# Fitting a helical minibinder to a MarR regulator

Aromatic rings, greasy side chains and positive charges sit close together on this site, so a binder has to cover nonpolar surface without stranding the polar groups beside it. The target is a DNA-binding MarR family transcriptional regulator from Pseudoteredinibacter, and the binder is a 73-residue minibinder that meets it with two helices. Every structure and binding outcome here is a computational estimate, and none has been measured.

Target sequence: MSKGFAQNYLGFLLAKASHITSNEFHLRLKQYQIPISSWRILASCWDDKRTVGELVEMVLLNQPTVSKSLDRLANDQLIERRKDDDNRRLVYVALTEKGRKLMEELIPLANTHEQQTFAHLSDAEKQQLTELLQKTISRV

Starting binder: MTKEEFKEEDKEFQELHRHIKKSRDELREAVKADPGNSYYNGELDFVEQEFGNFIKLQLSFLGYSRRELAKNQ

A model of the two together, with the target as the first chain:
């Protein structure tokens, strides 16, 4: 017999996987008083500064939520806003030194959580899953 | 899709609905009790958006299922 629709419908599988993994990591972030919206913004800025427009697209949150989260993060001195040297109309968001130090603590926790969550997959399976998800997101 | 298949699939969507809604409702109460708490407000913003996205998915499943059940009846 074939499995049911929900067990094979990729949209539902993705929603369920996202919910399960998000809930587990939320408990770890709670100890730091960092909401998920703030975590997503901080993580998006880890490798490079970002415009507000880039953040809205990267973090999968609506713009009012991103704006409120940026205000909270700036008030906590974890991010700062800077004008671009070449284009003064562009505003970039970057981690402060305090924000970078916090992320140095959080990133290992996130990596450990990902390893535990996907421990039943081989490295090859995780790589393939990553590629398939990226292909789905880009719609190439 | 049979009626039995629909009932089983719908049960899975309803279970996830209940879990997400519980989280949202608990956060709404936490914000009411402490309206200036930036942690609870940030968490609630996220969960409200996730719940809305899930409801759209659940409605899509119900629309698909209605059409499939009509084909089998």

All mutations are in the binder. Each mutant is compared with the parent, meaning the best design so far, and only an improvement replaces it.

## 1. Glu12 to Met, Gly42 to Ser

Q: Glu12 to Met with Gly42 to Ser: keep or toss?

A: Either, since predicted binding is about the same, so the parent stays. Glu12 in the first helix rests on target Phe12, while Gly42 in the second grazes target Pro35, Ser37 and Arg72. Neither replacement can be placed reliably.

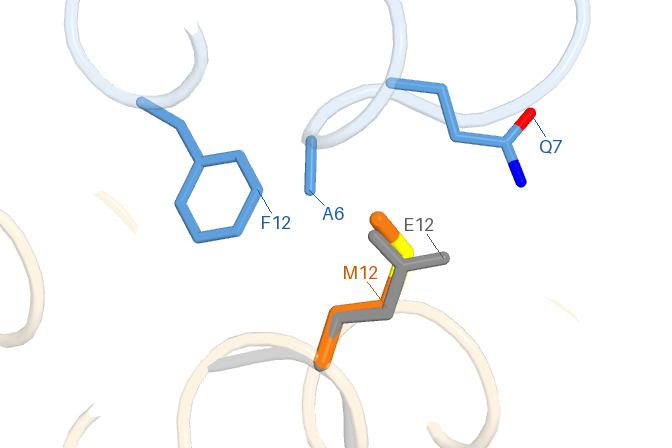
Glu12 to Met near target Ala6, Gln7 and Phe12, with the old side chain gray, the new one orange and target residues blue. Throughout, dashed lines are the polar contacts of just the one model drawn; the discussion ignores those that don't recur across predictions.

## 2. Glu12 to Lys, Leu57 to Lys

Q: Imagine the parent with both Glu12 and Leu57 changed to Lys. How would affinity compare?

A: Predicted affinity is lower. Leu57, in the second helix, lies against target Gly11 and Phe12. A charge may suit that nonpolar spot poorly, but both lysine positions are uncertain, and the effects can't be separated.

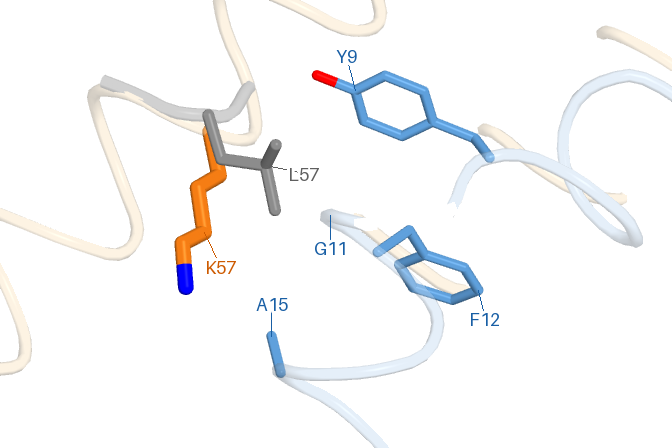
Leu57 to Lys near target Tyr9, Gly11, Phe12 and Ala15.

## 3. Glu12 to Asp

Q: Is Glu12 to Asp likely to gain or lose affinity?

A: Neither; affinity is expected to hold. Asp keeps the charge on a shorter side chain, though whether it still reaches target Phe12 is unclear.

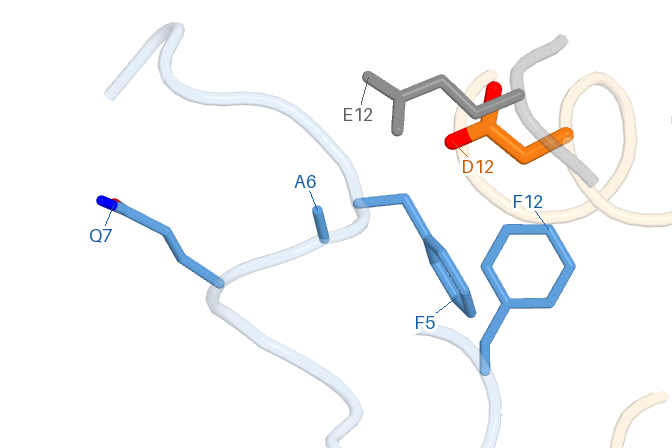
Glu12 to Asp near target Phe5, Ala6, Gln7 and Phe12.

## 4. Asp45 to Thr, Phe61 to Lys

Q: Would Asp45 to Thr with Phe61 to Lys improve our binder?

A: No, it is a predicted setback. In the parent's second helix, Asp45 forms salt bridges with target Lys68 and Arg72, and Phe61 leans on target Phe5. The new geometry is uncertain, but losing either the charge or the ring could be costly.

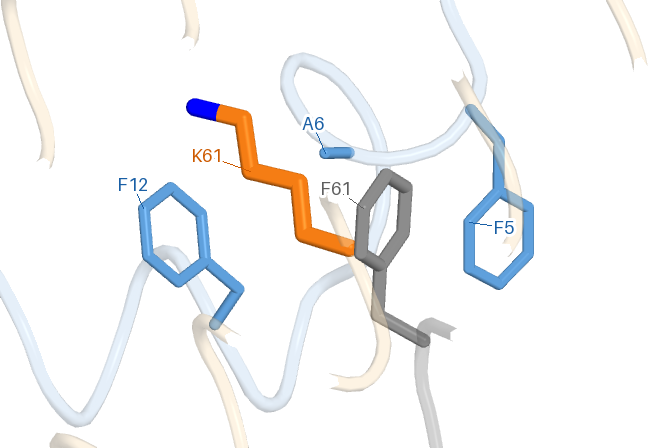
Phe61 to Lys near target Phe5, Ala6 and Phe12.

## 5. Gly42 to Ser

Q: How does Gly42 to Ser alone alter the interaction?

A: It leaves the predicted strength essentially unaltered. Ser42 settles against target Pro35, which glycine only brushed. Binder Glu43 gains a hydrogen bond to target His26, while binder Tyr39 leaves target Lys30. A small side chain seems tolerated here.

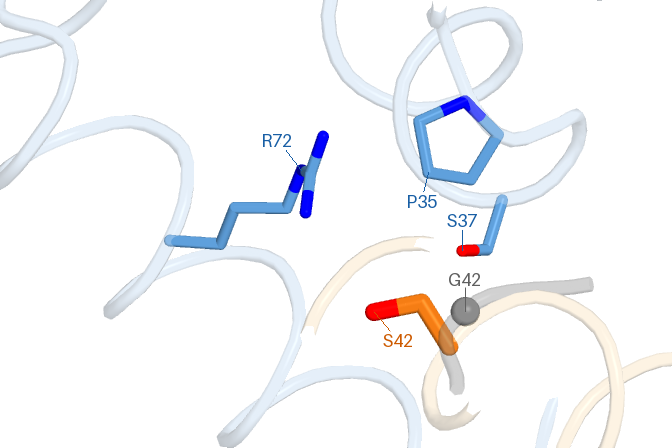
Gly42 to Ser near target Pro35, Ser37 and Arg72.

## 6. Glu12 to Leu

Q: Glu12 to Leu: keep or toss?

A: Either; modelled binding hardly moves. Leu12 keeps the contact with target Phe12 and adds target Ala6, and binder Glu50 picks up a hydrogen bond to target His19. Extra grease at this position apparently buys little.

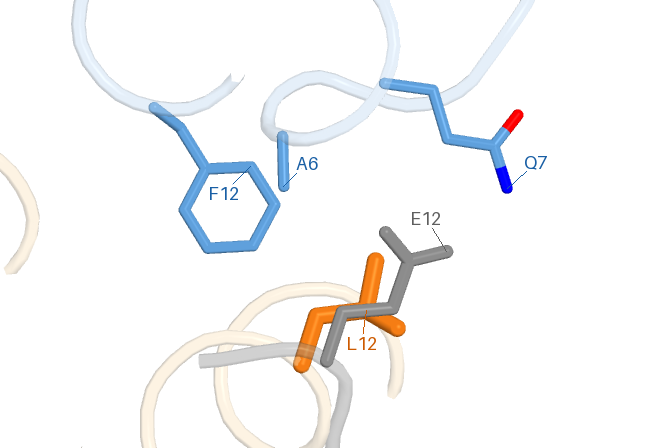
Glu12 to Leu near target Ala6, Gln7 and Phe12.

## 7. Glu9 to Met

Q: Suppose the only change is Glu9 to Met. How would affinity compare?

A: Predicted affinity is much higher, and this mutant becomes the parent. Glu9, in the first helix, touched target Gly4, Phe5 and Ala6 and hydrogen-bonded to the backbone of the latter two. Met9 instead nestles against target Phe5, Asn8 and Tyr9. A flexible, uncharged side chain probably suits these rings better than a carboxylate, which is costly to strip of water.

Contacts shift elsewhere too. Binder Glu5 takes up target Phe5 as binder Phe61 and Tyr64 leave it, and binder Glu43 hydrogen-bonds to target His26.

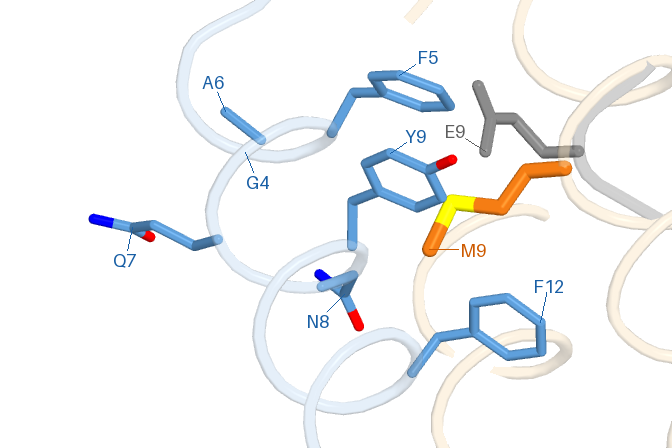
Glu9 to Met near target Gly4, Phe5, Ala6, Asn8 and Tyr9.

## 8. Leu16 to Lys, Glu50 to Met

Q: Is Leu16 to Lys with Glu50 to Met likely to gain or lose affinity?

A: It is predicted to lose a great deal. Leu16, in the first helix, spans target Phe12, Lys16 and His19, while Glu50 hydrogen-bonds to that histidine. Neither new residue has a dependable pose. Charge repulsion near target Lys16 and the missing hydrogen bond are both plausible causes.

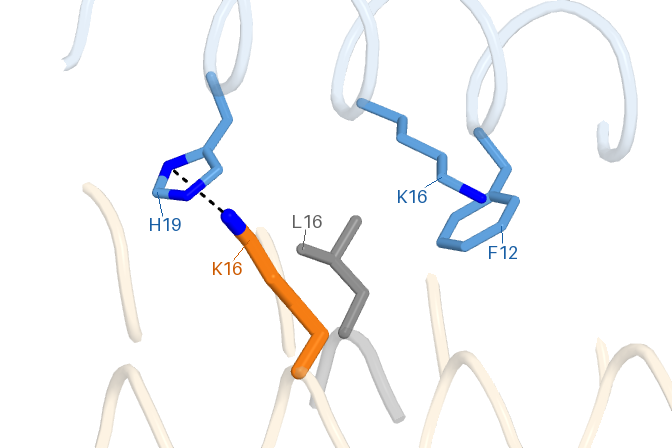
Leu16 to Lys near target Phe12, Lys16 and His19.

## 9. Glu12 to Asp

Q: With Met9 in place, would Glu12 to Asp improve our binder?

A: No, the prediction is a lateral change. Asp12 stays against target Phe12 and adds a hydrogen bond to target Tyr9, with no clear payoff.

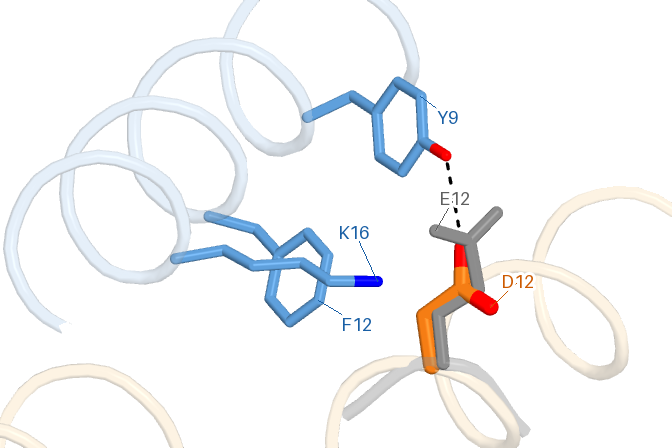
Glu12 to Asp near target Tyr9, Phe12 and Lys16.

## 10. Leu16 to Tyr

Q: What does Leu16 to Tyr do to the interaction?

A: The modelled interaction is diminished. Tyr16 keeps target Phe12 and His19 but loses target Lys16, which now pairs with binder Glu12. Binder Ile20 leaves target His19, and binder Met9 leaves target Asn8. Although binder Phe61 and Tyr64 regain target Phe5, the ring seems to fit worse than leucine.

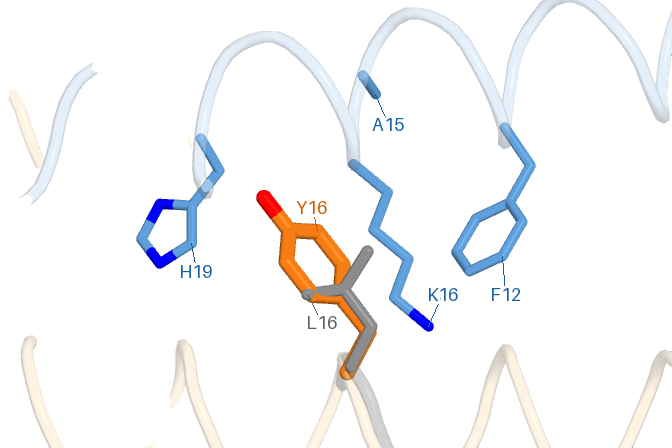
Leu16 to Tyr near target Phe12, Ala15, Lys16 and His19.

## 11. Glu12 to Asp, His19 to Ser

Q: Glu12 to Asp with His19 to Ser: keep or toss?

A: Keep; predicted binding improves, and both mutations enter the parent. Binder His19 rested against the target's own His19, whereas the smaller Ser19 hydrogen-bonds to it. Asp12 again bonds to target Tyr9, and binder Leu16 now reaches target Ala15. Asp12 alone made little difference, which points to the serine, though it may need Asp12 alongside.

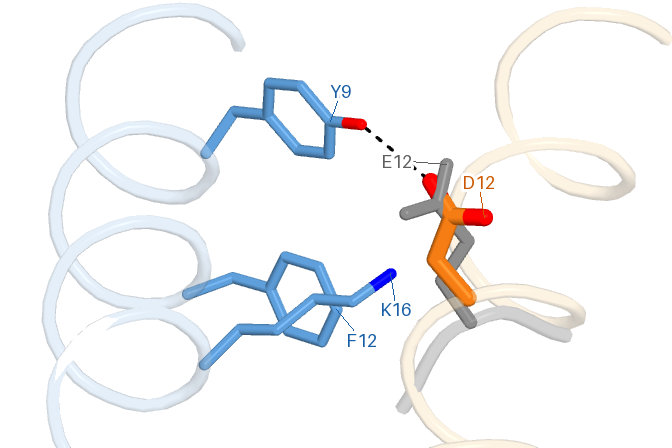
Glu12 to Asp near target Tyr9, Phe12 and Lys16.

## 12. Glu43 to Lys, Asp45 to Ile

Q: Picture the parent with Glu43 to Lys and Asp45 to Ile. How would affinity compare?

A: Predicted affinity is far lower. Lys43 still touches target His26 but lacks the glutamate's hydrogen bonds to it and to the target Ile36 backbone. Ile45 meets target Thr65 and Lys68, but the salt bridges to target Lys68 and Arg72 are gone. Swapping out two acids probably suits this basic patch badly, though each one's share is unknown.

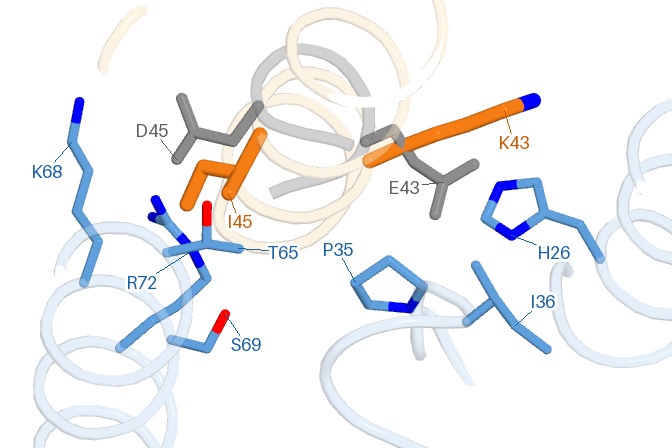
Glu43 to Lys and Asp45 to Ile near target His26, Pro35, Ile36, Thr65, Lys68 and Arg72.

## 13. Ile20 to Val, Tyr64 to Leu

Q: Should Ile20 to Val with Tyr64 to Leu gain or lose affinity?

A: A large loss is predicted. Both smaller residues keep their partners, Val20 on target His19 and Leu64 on target Gly4. Binder Leu16 slips off target Ala15, and binder Glu50 stops packing against target His19. These modest shifts don't readily explain so large a drop.

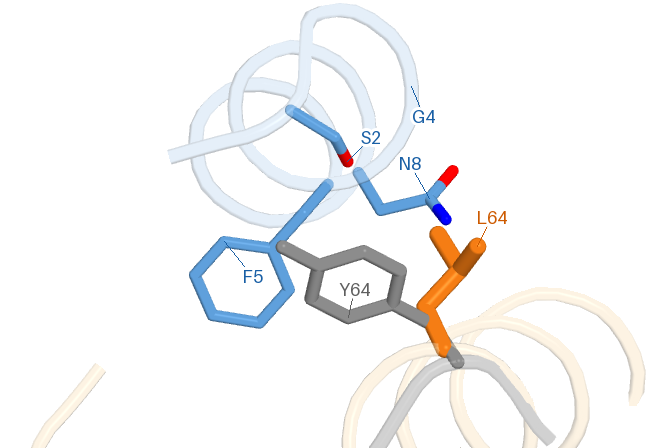
Tyr64 to Leu near target Ser2, Gly4, Phe5 and Asn8.

## 14. Leu16 to Val, Gly42 to Asp

Q: Would Leu16 to Val with Gly42 to Asp make a better binder?

A: No, it is a major predicted setback. The shorter Val16 keeps target Phe12, Lys16 and His19 but misses target Ala15. Asp42 forms a salt bridge with target Arg72 while binder Asp45 loses its own, so the bridge merely moves. Looser packing or competing acids could be responsible.

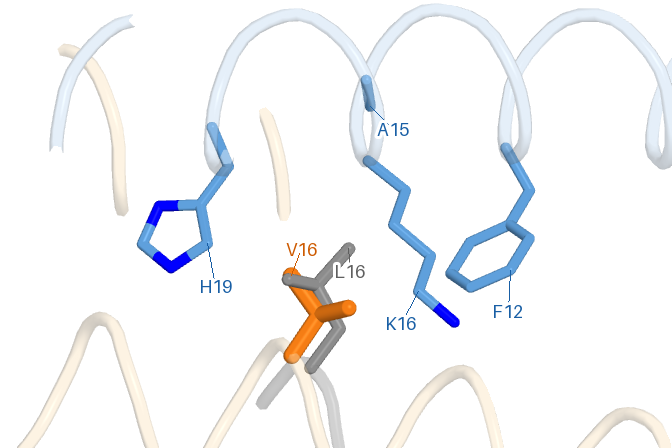
Leu16 to Val near target Phe12, Ala15, Lys16 and His19.

## 15. Lys3 to Leu, Glu43 to Gly

Q: How do Lys3 to Leu and Glu43 to Gly alter the interaction?

A: The predicted interaction is enhanced, and both mutations carry forward. Position 3 has no lasting target contact before or after. Gly43 gives up the glutamate's hydrogen bonds and only skims target His26 and Pro35. However, binder Tyr39 now hydrogen-bonds to the side chain and backbone of target His26, and binder Ser23 bonds to target Asn23, despite some lost packing elsewhere. Glycine may make room for this arrangement, but a contribution from Leu3 can't be excluded.

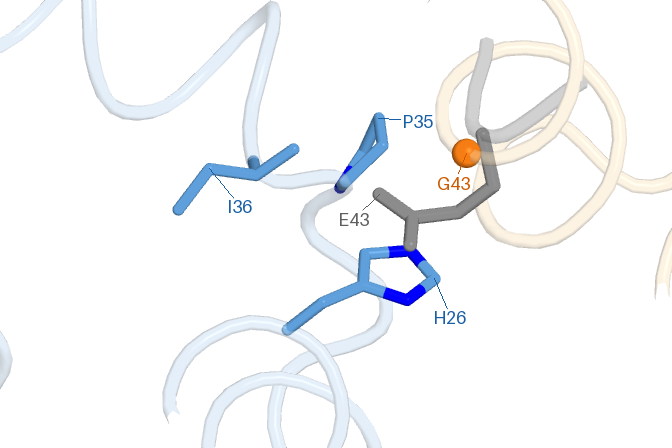
Glu43 to Gly near target His26, Pro35 and Ile36.

## 16. Gly43 to Arg

Q: Gly43 to Arg: keep or toss?

A: Toss; predicted binding worsens. Arg43 lies against target His26 and Pro35, but binder Tyr39 loses its packing and side-chain hydrogen bond with that histidine. The bond from binder Ser23 to target Asn23 also goes. A long side chain here seems to displace more useful contacts.

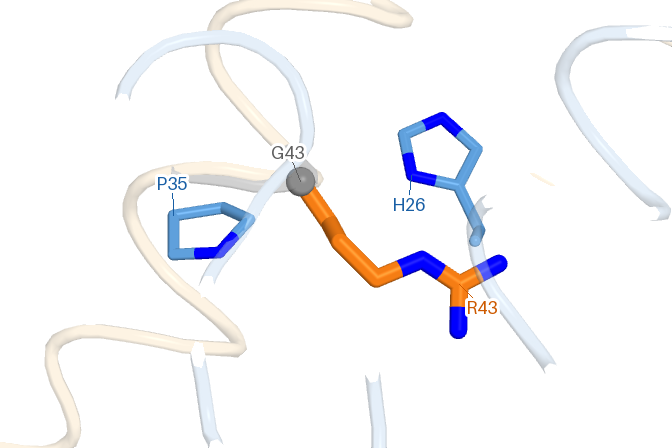
Gly43 to Arg near target His26 and Pro35.

## What this target wants

The best design is mutant 15, which carries Leu3, Met9, Asp12, Ser19 and Gly43. It is predicted to bind far better than the start, with a confidently modelled interface.

Final binder: MTLEEFKEMDKDFQELHRSIKKSRDELREAVKADPGNSYYNGGLDFVEQEFGNFIKLQLSFLGYSRRELAKNQ

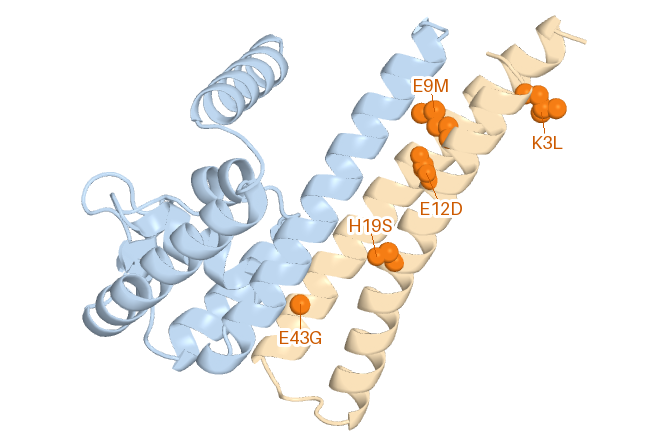
The final complex, with the target pale blue, the binder pale orange and side chains that differ from the start as orange spheres.

On the binder's first helix, the predictions favor a flexible nonpolar residue at position 9, with Met against target Phe5 and Tyr9 the clearest single gain. They favor Leu at 16, between target Phe12 and His19, and probably a small polar residue at 19 to bond with that histidine. Position 12 tolerates both acids and leucine.

On the second helix, they favor a small residue at 42 and Gly at 43, which appears to let Tyr39 reach target His26. An acid at 45 pairs with target Lys68 and Arg72, and Glu50 bonds to target His19. Phe46, against target Ile36 and Leu61, and Gln49, bonded to the target loop at Leu60 and Asn62, also carry the modelled interface but are untested.

The predictions argue against Tyr at 16 and Arg at 43. On weaker evidence from paired mutations, they also discourage removing the acid at 45, adding one at 42, putting lysine on nonpolar contacts, or trimming Leu16, Ile20 and Tyr64.